Side-chain substitutions in an antibody against a putative acetyltransferase

The starting design was an antibody Fv set against a putative acetyltransferase from the Rhizobium/Agrobacterium group. Residues are numbered sequentially along each chain, without an antibody numbering scheme.

The target sequence: MHHYFRPITPDDSADLEKLWRTSWTLTYGPSLGPEALSKMLKDLDDNGVASMLPGTGERGYCMVRENEINGTAVIIERGDTAYLWGMYVHPQQQRKGLGSLLLNGVANTITDAQKVEIRVLGSSPQALAFYQTHGFVESGREAIDLLGKLTAEAIVMSAYVENLRPRFA

The starting heavy and light chains: VH: QVQLQESGPGLVKPSETLSLTCAVSGYSILSAKLLGWIRQPPGKGLEWIGSIIFMGFLSYNPSLKSRVTISVDTSKNQFSLKLSSVTAADTAVYYCAGDFGGINYFVNWGQGTLVTVSS VL: QSVLTQPPSVSAAPGQKVTISCSGSSSNIGGNDVSWYQQLPGTAPKLLIYDNNKRLSGIPDRFSGSKSGTSATLGITGLQTGDEADYYCGTPEGFHEEVFGGGTKLEIK

Structure prediction before any mutation:
């Protein structure tokens, strides 16, 4: 009935691949075009998902209901900042509070960092609004080079960890 | 077997742009966990220049960030380094390196290429 | 000026042991895991140790690593003449930024 929050395990690879394929198709397909998207998906088929799983020092989390993974995020804490990336929510679960629950769950796992930092594509107004609603503010802008074909801008945003944790009562 | 090989001009004039390419064989750069450039001036230590993380996000050494561009060419399975406004202090052996096994460290290294900045 | 401090050189005889230190701060070694690289003369660096104390596959168990607070140590026992090299510590700092020590030359005498 409800989603629950847990760490990613290696056994989650197939379910995570399914979520990533859906999210990439909807998120990057319009920007990259069908040729570039097809190449990304073929590389996924040929090489698997190992490089997208949390690496050493990174922690991955997911939101699960009835054996389906409908949300995922990856973080790494480095000094004063936790870097959040790879945050995806299944399109059919968007605008149902799943992203907020995932973000709250991730914030509860942070032990040492005081801030969370994320990079959001400037062409994603829904993602920007979501993070702004959770108290993230723009702290910078960076260029990105998607597949050597799309020069885009990422908006760097940050929030205080204490403001992301659930309130009691 | 993953192999990395640097290529580019070995001599660059001061104030010009140093440009290097790393050719990757045996693995797709789209699936690499980490791709990066490290340099070593003759007789000195290693200096990290910058990295490409999954999905094309970039991280640069703050001391070099204003002069560095790292980019990919997926059709050739290559990634590149450009360092603008070079001086003699940029003379070094330049290495490309990466991680294709998911441990998030520089596991695979190219053999390195010496770039000399001289007038 | 390296962010991580290593002694410039150490020396020992064949068969002996040596330790190489690496000192950092709370923003790098203190909050992150340490790696160690060996660079034989005229070659590219080679990863030996990652995650403070894990050996890469194929690295002999006479190489070991440890971390305490903001410092890390590479230990090498049963020294061989082929171990004569430069050794570098490394660790992340910030968003996927990497910092290296200045390097330590190991001389086998």
């Amino acid at each position: 009935m409800h989603h629950y929050f847990r760490p990613i395990t290696p056994d989650d690879s197939a379910d995570l691949e399914k979520l990533w394929r859906t999210s990439w198709t909807l998120t990057y397909g319009p920007s990259l075009g069908p040729e570039a998207l097809s190449k990304m998906l073929k590389d996924l088929d040929d090489n698997g998902v190992a490089s997208m799983l949390p690496g050493t020092g990174e922690r991955g989390y997911c939101m699960v209901r009835e054996n389906e993974i409908n949300g995922t995020a990856v973080i790494i804490e480095r000094g004063d900042t936790a870097y959040l990336w790879g945050m995806y929510v299944h399109p059919q679960q968007q605008r149902k509070g799943l992203g907020s629950l995932l973000l709250n769950g991730v914030a509860n796992t942070i032990t040492d960092a005081q801030k969370v930092e994320i990079r959001v594509l400037g062409s994603s107004p829904q993602a920007l609004a979501f993070y702004q609603t959770h108290g993230f503010v723009e702290s910078g802008r960076e260029a990105i080079d998607l597949l050597g074909k799309l020069t885009a801008e990422a908006i760097v945003m940050s929030a205080y960890v204490e403001n992301l944790r659930p309130r009691f009562a | 077997q993953v192999q990395l090989q640097e290529s580019g001009p070995g001599l660059v004039k001061p104030s010009e742009t140093l440009s290097l390419t790393c050719a990757v064989s045996g693995y797709s750069i789209l699936s690499a966990k980490l791709l990066g450039w490290i340099r070593q001036p003759p007789g000195k230590g290693l200096e990290w220049i910058g990295s490409i993380i999954f999905m094309g996000f970039l991280s640069y050494n703050p001391s070099l960030k204003s002069r560095v561009t790292i980019s990919v060419d997926t059709s050739k399975n290559q990634f590149s380094l450009k360092l603008s406004s070079v001086t003699a202090a940029d003379t070094a052996v330049y290495y490309c390196a990466g991680d294709f096994g998911g441990i998030n460290y520089f596991v695979n290294w190219g053999q390195g290429t010496l770039v000399t900045v001289s007038s | 000026q390296s962010v991580l401090t290593q002694p410039p050189s150490v020396s020992a005889a064949p068969g002996q042991k040596v330790t190489i230190s690496c000192s950092g701060s709370s923003s790098n070694i203190g909050g992150n895991d340490v790696s160690w690289y060996q660079q034989l003369p005229g070659t590219a660096p080679k990863l030996l140790i990652y995650d403070n104390n894990k050996r890469l596959s194929g690295i002999p168990d006479r190489f070991s690593g440890s971390k305490s607070g903001t410092s890390a140590t590479l230990g090498i026992t049963g020294l061989q003449t082929g171990d004569e090299a430069d050794y570098y510590c490394g660790t992340p700092e910030g968003f996927h930024e990497e910092v290296f020590g200045g390097g330590t030359k190991l001389e086998i005498k």

Every structure here was modelled, and the effect of each sequence change was inferred from computation rather than measured.

The heavy chain made most of the starting contacts. In CDR-H1, S28 and S31 hydrogen-bonded to target helix residues D43 and N47, and K33 formed a salt bridge with target E58. In CDR-H2, F54 lay against target M52, M55 against target W24, Y28 and M40, and F57 against target R119, I144 and A154. In the light chain's CDR-L3, P92 rested on target R78 and F95 on target Y83 and R119. Each variant was compared with its parent, the best design up to that point.

For the heavy-chain M55P + light-chain N32D variant, predicted binding was weaker than the parent's. Heavy-chain M55 had nestled among target W24, Y28 and M40, while light-chain N32 only grazed target R78. Proline shortens the side chain and constrains the backbone, which may have disturbed CDR-H2. However, the variant could not be placed reliably, and the two substitutions could not be judged separately. The parent was kept.

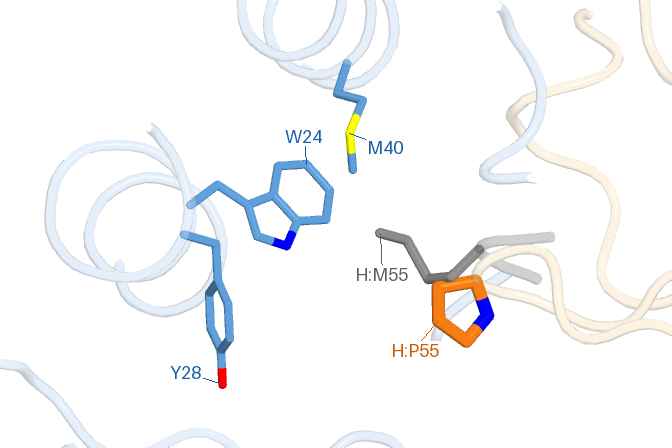
Heavy-chain M55P beside target W24, Y28 and M40, with the old side chain gray, the new one orange and target residues blue. Throughout, dashed lines are the polar contacts of just the one model drawn; the text goes by what most predictions agree on, which may be fewer bonds.

When the binder took on heavy-chain G56I, its predicted engagement with the target was greatly enhanced. Glycine had made only glancing contact with the target strand at I144 and D145. Isoleucine packed against target I144 and L146 and formed a backbone-to-backbone hydrogen bond with D145, while neighbouring heavy-chain M55 gained one with target L147. The added side chain probably buried hydrophobic surface and steadied the loop along the strand. This variant became the parent.

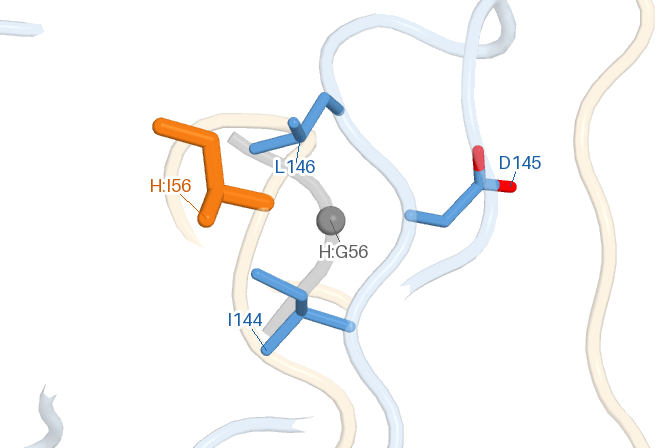
Heavy-chain G56I beside target I144, D145 and L146.

Carrying heavy-chain I53F + I56L, the binder was predicted to attach more firmly. I53 had lacked a steady partner, whereas phenylalanine reached target W85. Leucine at 56 kept isoleucine's packing on target I144 and L146 and its backbone bond to D145, although heavy-chain M55 lost its bond to target L147. The new aromatic contact was a plausible source of the gain, but neither substitution was tested alone. Both were carried forward.

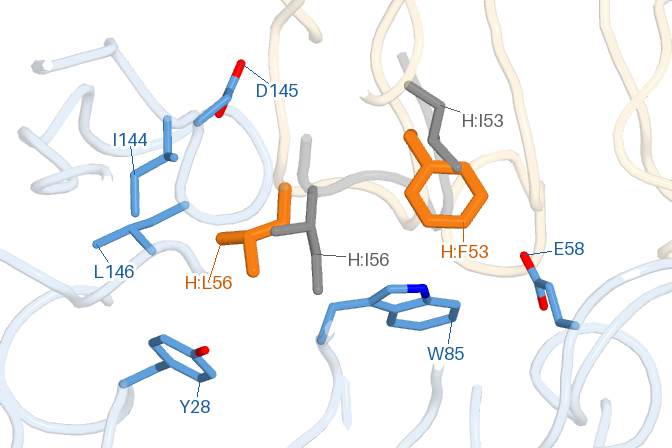
Heavy-chain I53F + I56L with target W85, I144, D145 and L146.

Given heavy-chain S28Y, the binder was expected to bind worse. Serine had hydrogen-bonded to target D43. Tyrosine lay across target A36, K39 and M40 and bonded to D43 through its backbone. Elsewhere, heavy-chain L56 lost its backbone bond to target D145, and heavy-chain L58 left target A143. Accommodating the ring may have pulled CDR-H2 from the strand, a reminder that local gains can carry distant costs. Serine stayed.

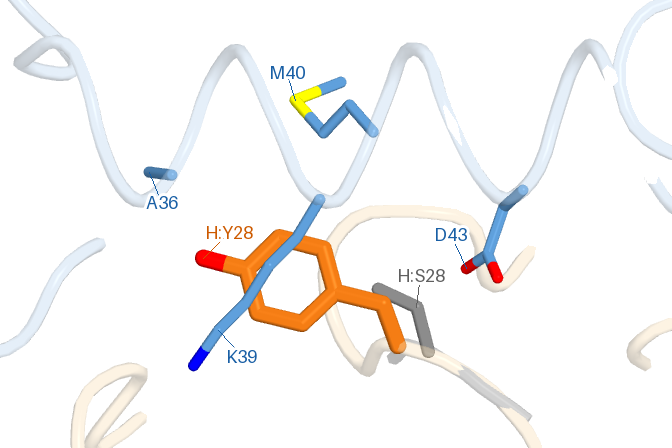
Heavy-chain S28Y near target A36, K39, M40 and D43, with the old binder laid onto the new pose.

What light-chain Y50S did, basically, was leave predicted binding as it was. This framework tyrosine had only brushed target T56, and serine found no lasting contact. The ring apparently contributed little, and the parent was unchanged.

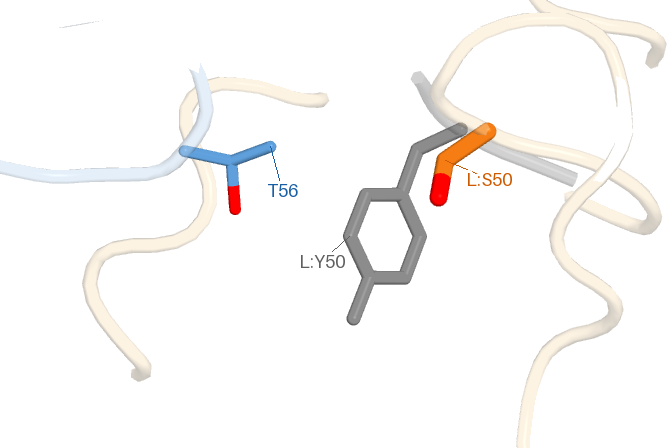
Light-chain Y50S beside target T56.

The light-chain G31S + F95N variant's predicted affinity decreased sharply. G31 had sat at the fringe of target E77, R78 and G79, whereas F95 had packed against target Y83, W85 and R119. No dependable binding arrangement emerged. A small polar amide would be a poor replacement for a ring among aromatic neighbours, though the serine could also have contributed. Neither was retained.

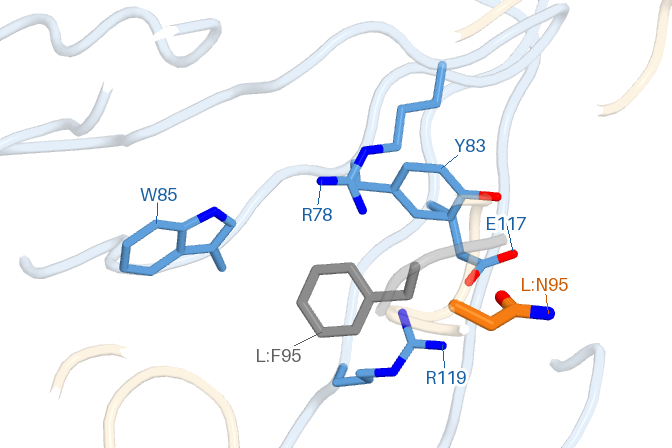
Light-chain F95N near target Y83, W85 and R119, with the variant laid onto the earlier design's pose.

For the heavy-chain S28Y + light-chain F95Y variant, we would expect much weaker binding than the parent's. Its placement was too uncertain to show what became of the serine's bond to target D43 or the phenylalanine's packing. S28Y alone had done less harm, suggesting that F95Y added to the loss. Perhaps the hydroxyl lacked room or a partner among target Y83, W85 and R119. The pair was dropped.

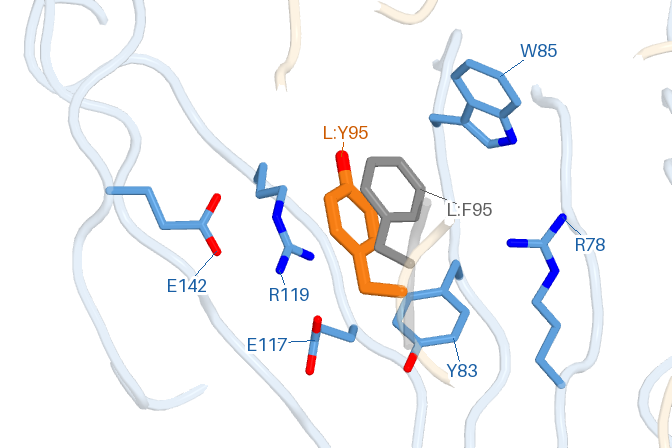
Light-chain F95Y near target Y83, W85 and R119.

With light-chain F95L, predicted engagement was severely impaired, and again the model found no convincing fit. This variant isolated position 95. Leucine is hydrophobic but lacks the flat face that phenylalanine had offered target Y83, W85 and R119. Taken with the asparagine and tyrosine variants, this suggested a site sensitive to both shape and polarity. F95 remained.

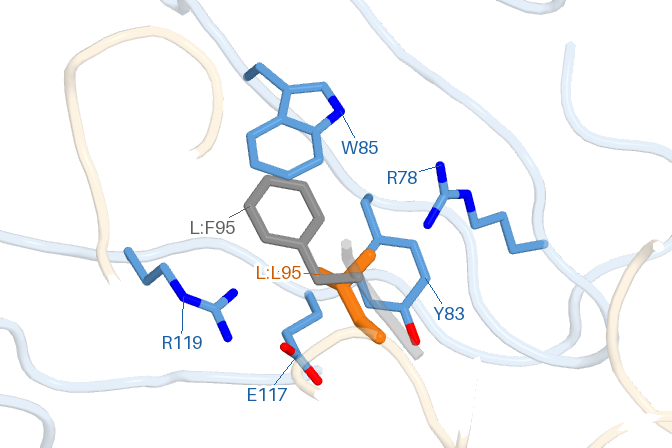
Light-chain F95L near target Y83, W85 and R119.

Carrying heavy-chain L30F, the binder was predicted to hold the target more firmly. In the parent, leucine had rested on target D43. Phenylalanine kept that contact and reached target W24, L44 and N47, probably filling the space beside the helix more completely. Heavy-chain S28 lost its bond to target D43, but heavy-chain M55 regained its backbone bond to target L147. This variant became the parent.

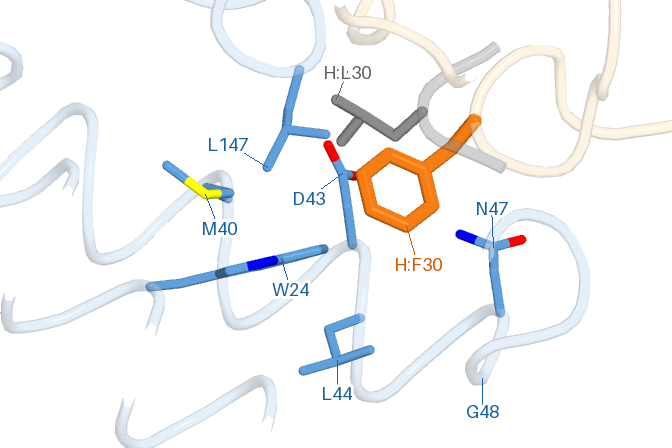
Heavy-chain L30F among target W24, D43, L44 and N47.

Given light-chain P92D, the binder was expected to bind far worse. Proline had packed against target R78. Aspartate might seem a natural partner for arginine, but the variant had no trustworthy pose in which to find a salt bridge. Proline's nonpolar ring, or its restraint on the loop carrying light-chain F95, may have mattered more than charge. It was kept.

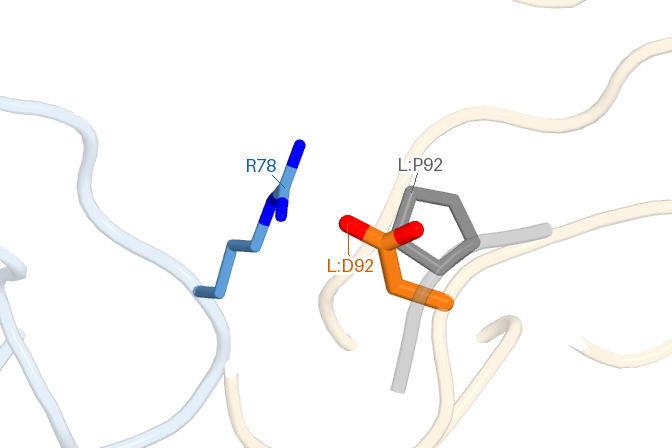
Light-chain P92D near target R78, with the variant laid onto the earlier design's pose.

The effect of heavy-chain F53H was to reduce predicted binding. Phenylalanine had leaned on target W85, while histidine held no steady contact, and heavy-chain N104 lost its hydrogen bond to target E58. Since isoleucine had also failed to reach W85, the position seemed to favor a large, nonpolar ring. The parent stood.

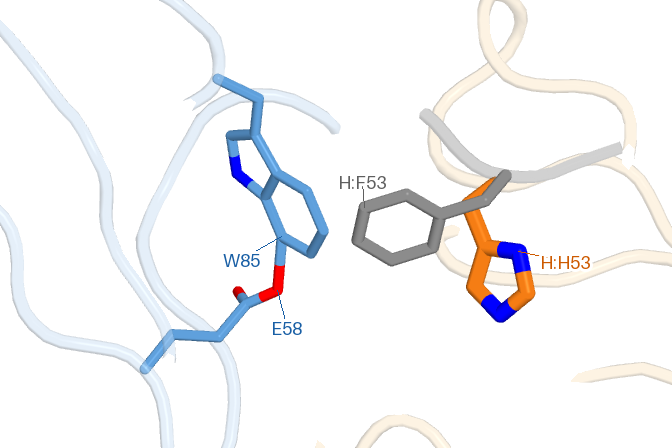
Heavy-chain F53H near target E58 and W85.

The heavy-chain G102N variant's predicted affinity increased. This CDR-H3 glycine had made a backbone-to-backbone hydrogen bond with target T56. Asparagine preserved it, packed against and hydrogen-bonded to target S51, and bonded to the backbone of target L53 and P54. Heavy-chain K33 gave up its own bond to target L53. A short amide can both donate and accept hydrogen bonds, which probably suited this loop's exposed polar groups. The substitution was carried forward.

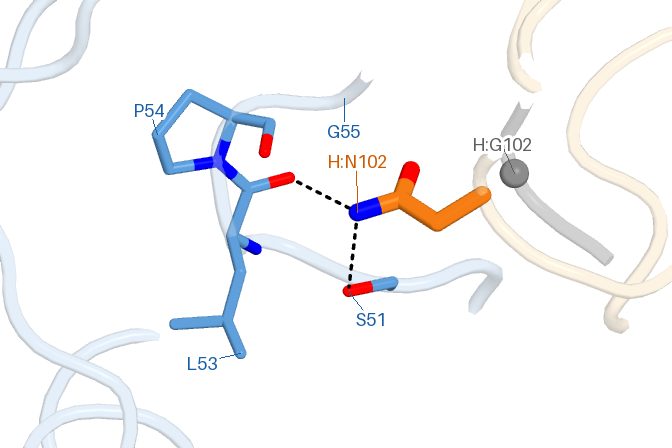
Heavy-chain G102N beside target S51, L53, P54 and G55.

For the heavy-chain L58P + light-chain H96Y variant, predicted binding was weaker than the parent's. Heavy-chain L58 had covered target A143 and I144, whereas proline touched E142 instead. Light-chain H96 had skimmed target R78, while tyrosine hydrogen-bonded to target E58 and W85 and packed against the latter. The binder also shifted, and heavy-chain F30 lost target G48 and L147 while gaining M40. Lost strand packing may have outweighed the new bonds, but neither substitution could be singled out. Both were set aside.

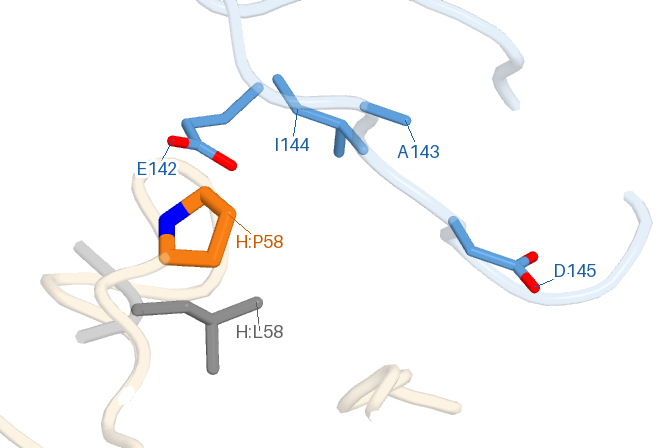
Heavy-chain L58P beside target E142, A143, I144 and D145.

When the binder took on heavy-chain Y105R, its predicted engagement was roughly preserved. Tyrosine had scarcely reached target T56. Arginine brought a like charge near target R78, and heavy-chain K33 lost its salt bridge with target E58. New packing by heavy-chain N104 on target G55 and light-chain D33 on target T56 may have compensated, though the contacts did not clearly explain the balance. The parent was retained.

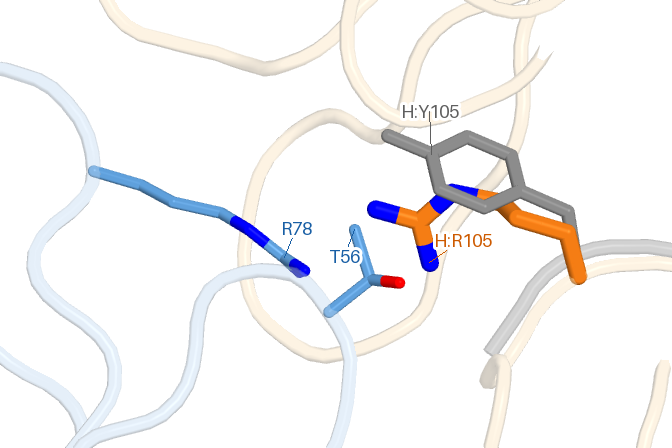
Heavy-chain Y105R near target T56 and R78.

The best design overall therefore carried heavy-chain L30F + I53F + G56L + G102N, with position 56 reached by way of isoleucine and the light chain unchanged. Its interface was confidently modelled, and its predicted binding was far stronger than the starting design's.

The final sequences: VH: QVQLQESGPGLVKPSETLSLTCAVSGYSIFSAKLLGWIRQPPGKGLEWIGSIFFMLFLSYNPSLKSRVTISVDTSKNQFSLKLSSVTAADTAVYYCAGDFGNINYFVNWGQGTLVTVSS VL: QSVLTQPPSVSAAPGQKVTISCSGSSSNIGGNDVSWYQQLPGTAPKLLIYDNNKRLSGIPDRFSGSKSGTSATLGITGLQTGDEADYYCGTPEGFHEEVFGGGTKLEIK

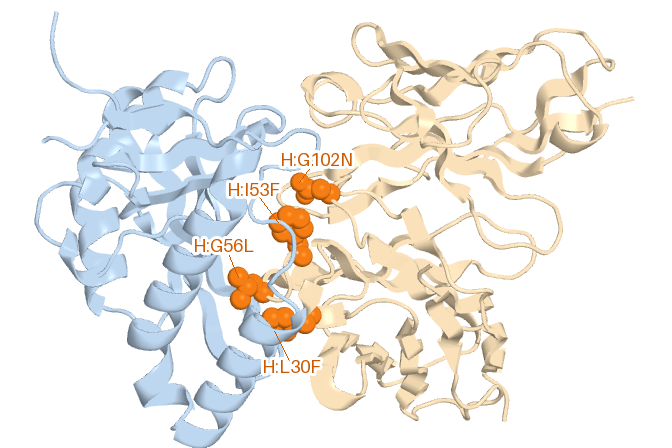
The whole final complex, with the target pale blue, the binder pale orange and side chains that differ from the start shown as orange spheres.

For this target, the predictions favored nonpolar packing supported by well-placed hydrogen bonds. In the heavy chain, that meant an aliphatic side chain at 56 along target I144 to L147, phenylalanine at 30 against target D43, L44 and N47, phenylalanine at 53 on target W85, and asparagine at 102 facing the target loop from S51 to T56. In the light chain, they favored keeping F95 against target Y83, W85 and R119, and P92 against target R78. Light-chain 50 and heavy-chain 105 tolerated the changes tried, without benefit.

The predictions argued against tyrosine at heavy-chain 28, histidine at heavy-chain 53, aspartate at light-chain 92, and replacing light-chain F95, even with another hydrophobic residue. Proline at heavy-chain 55 or 58 also warranted caution, although each was tested only alongside another substitution.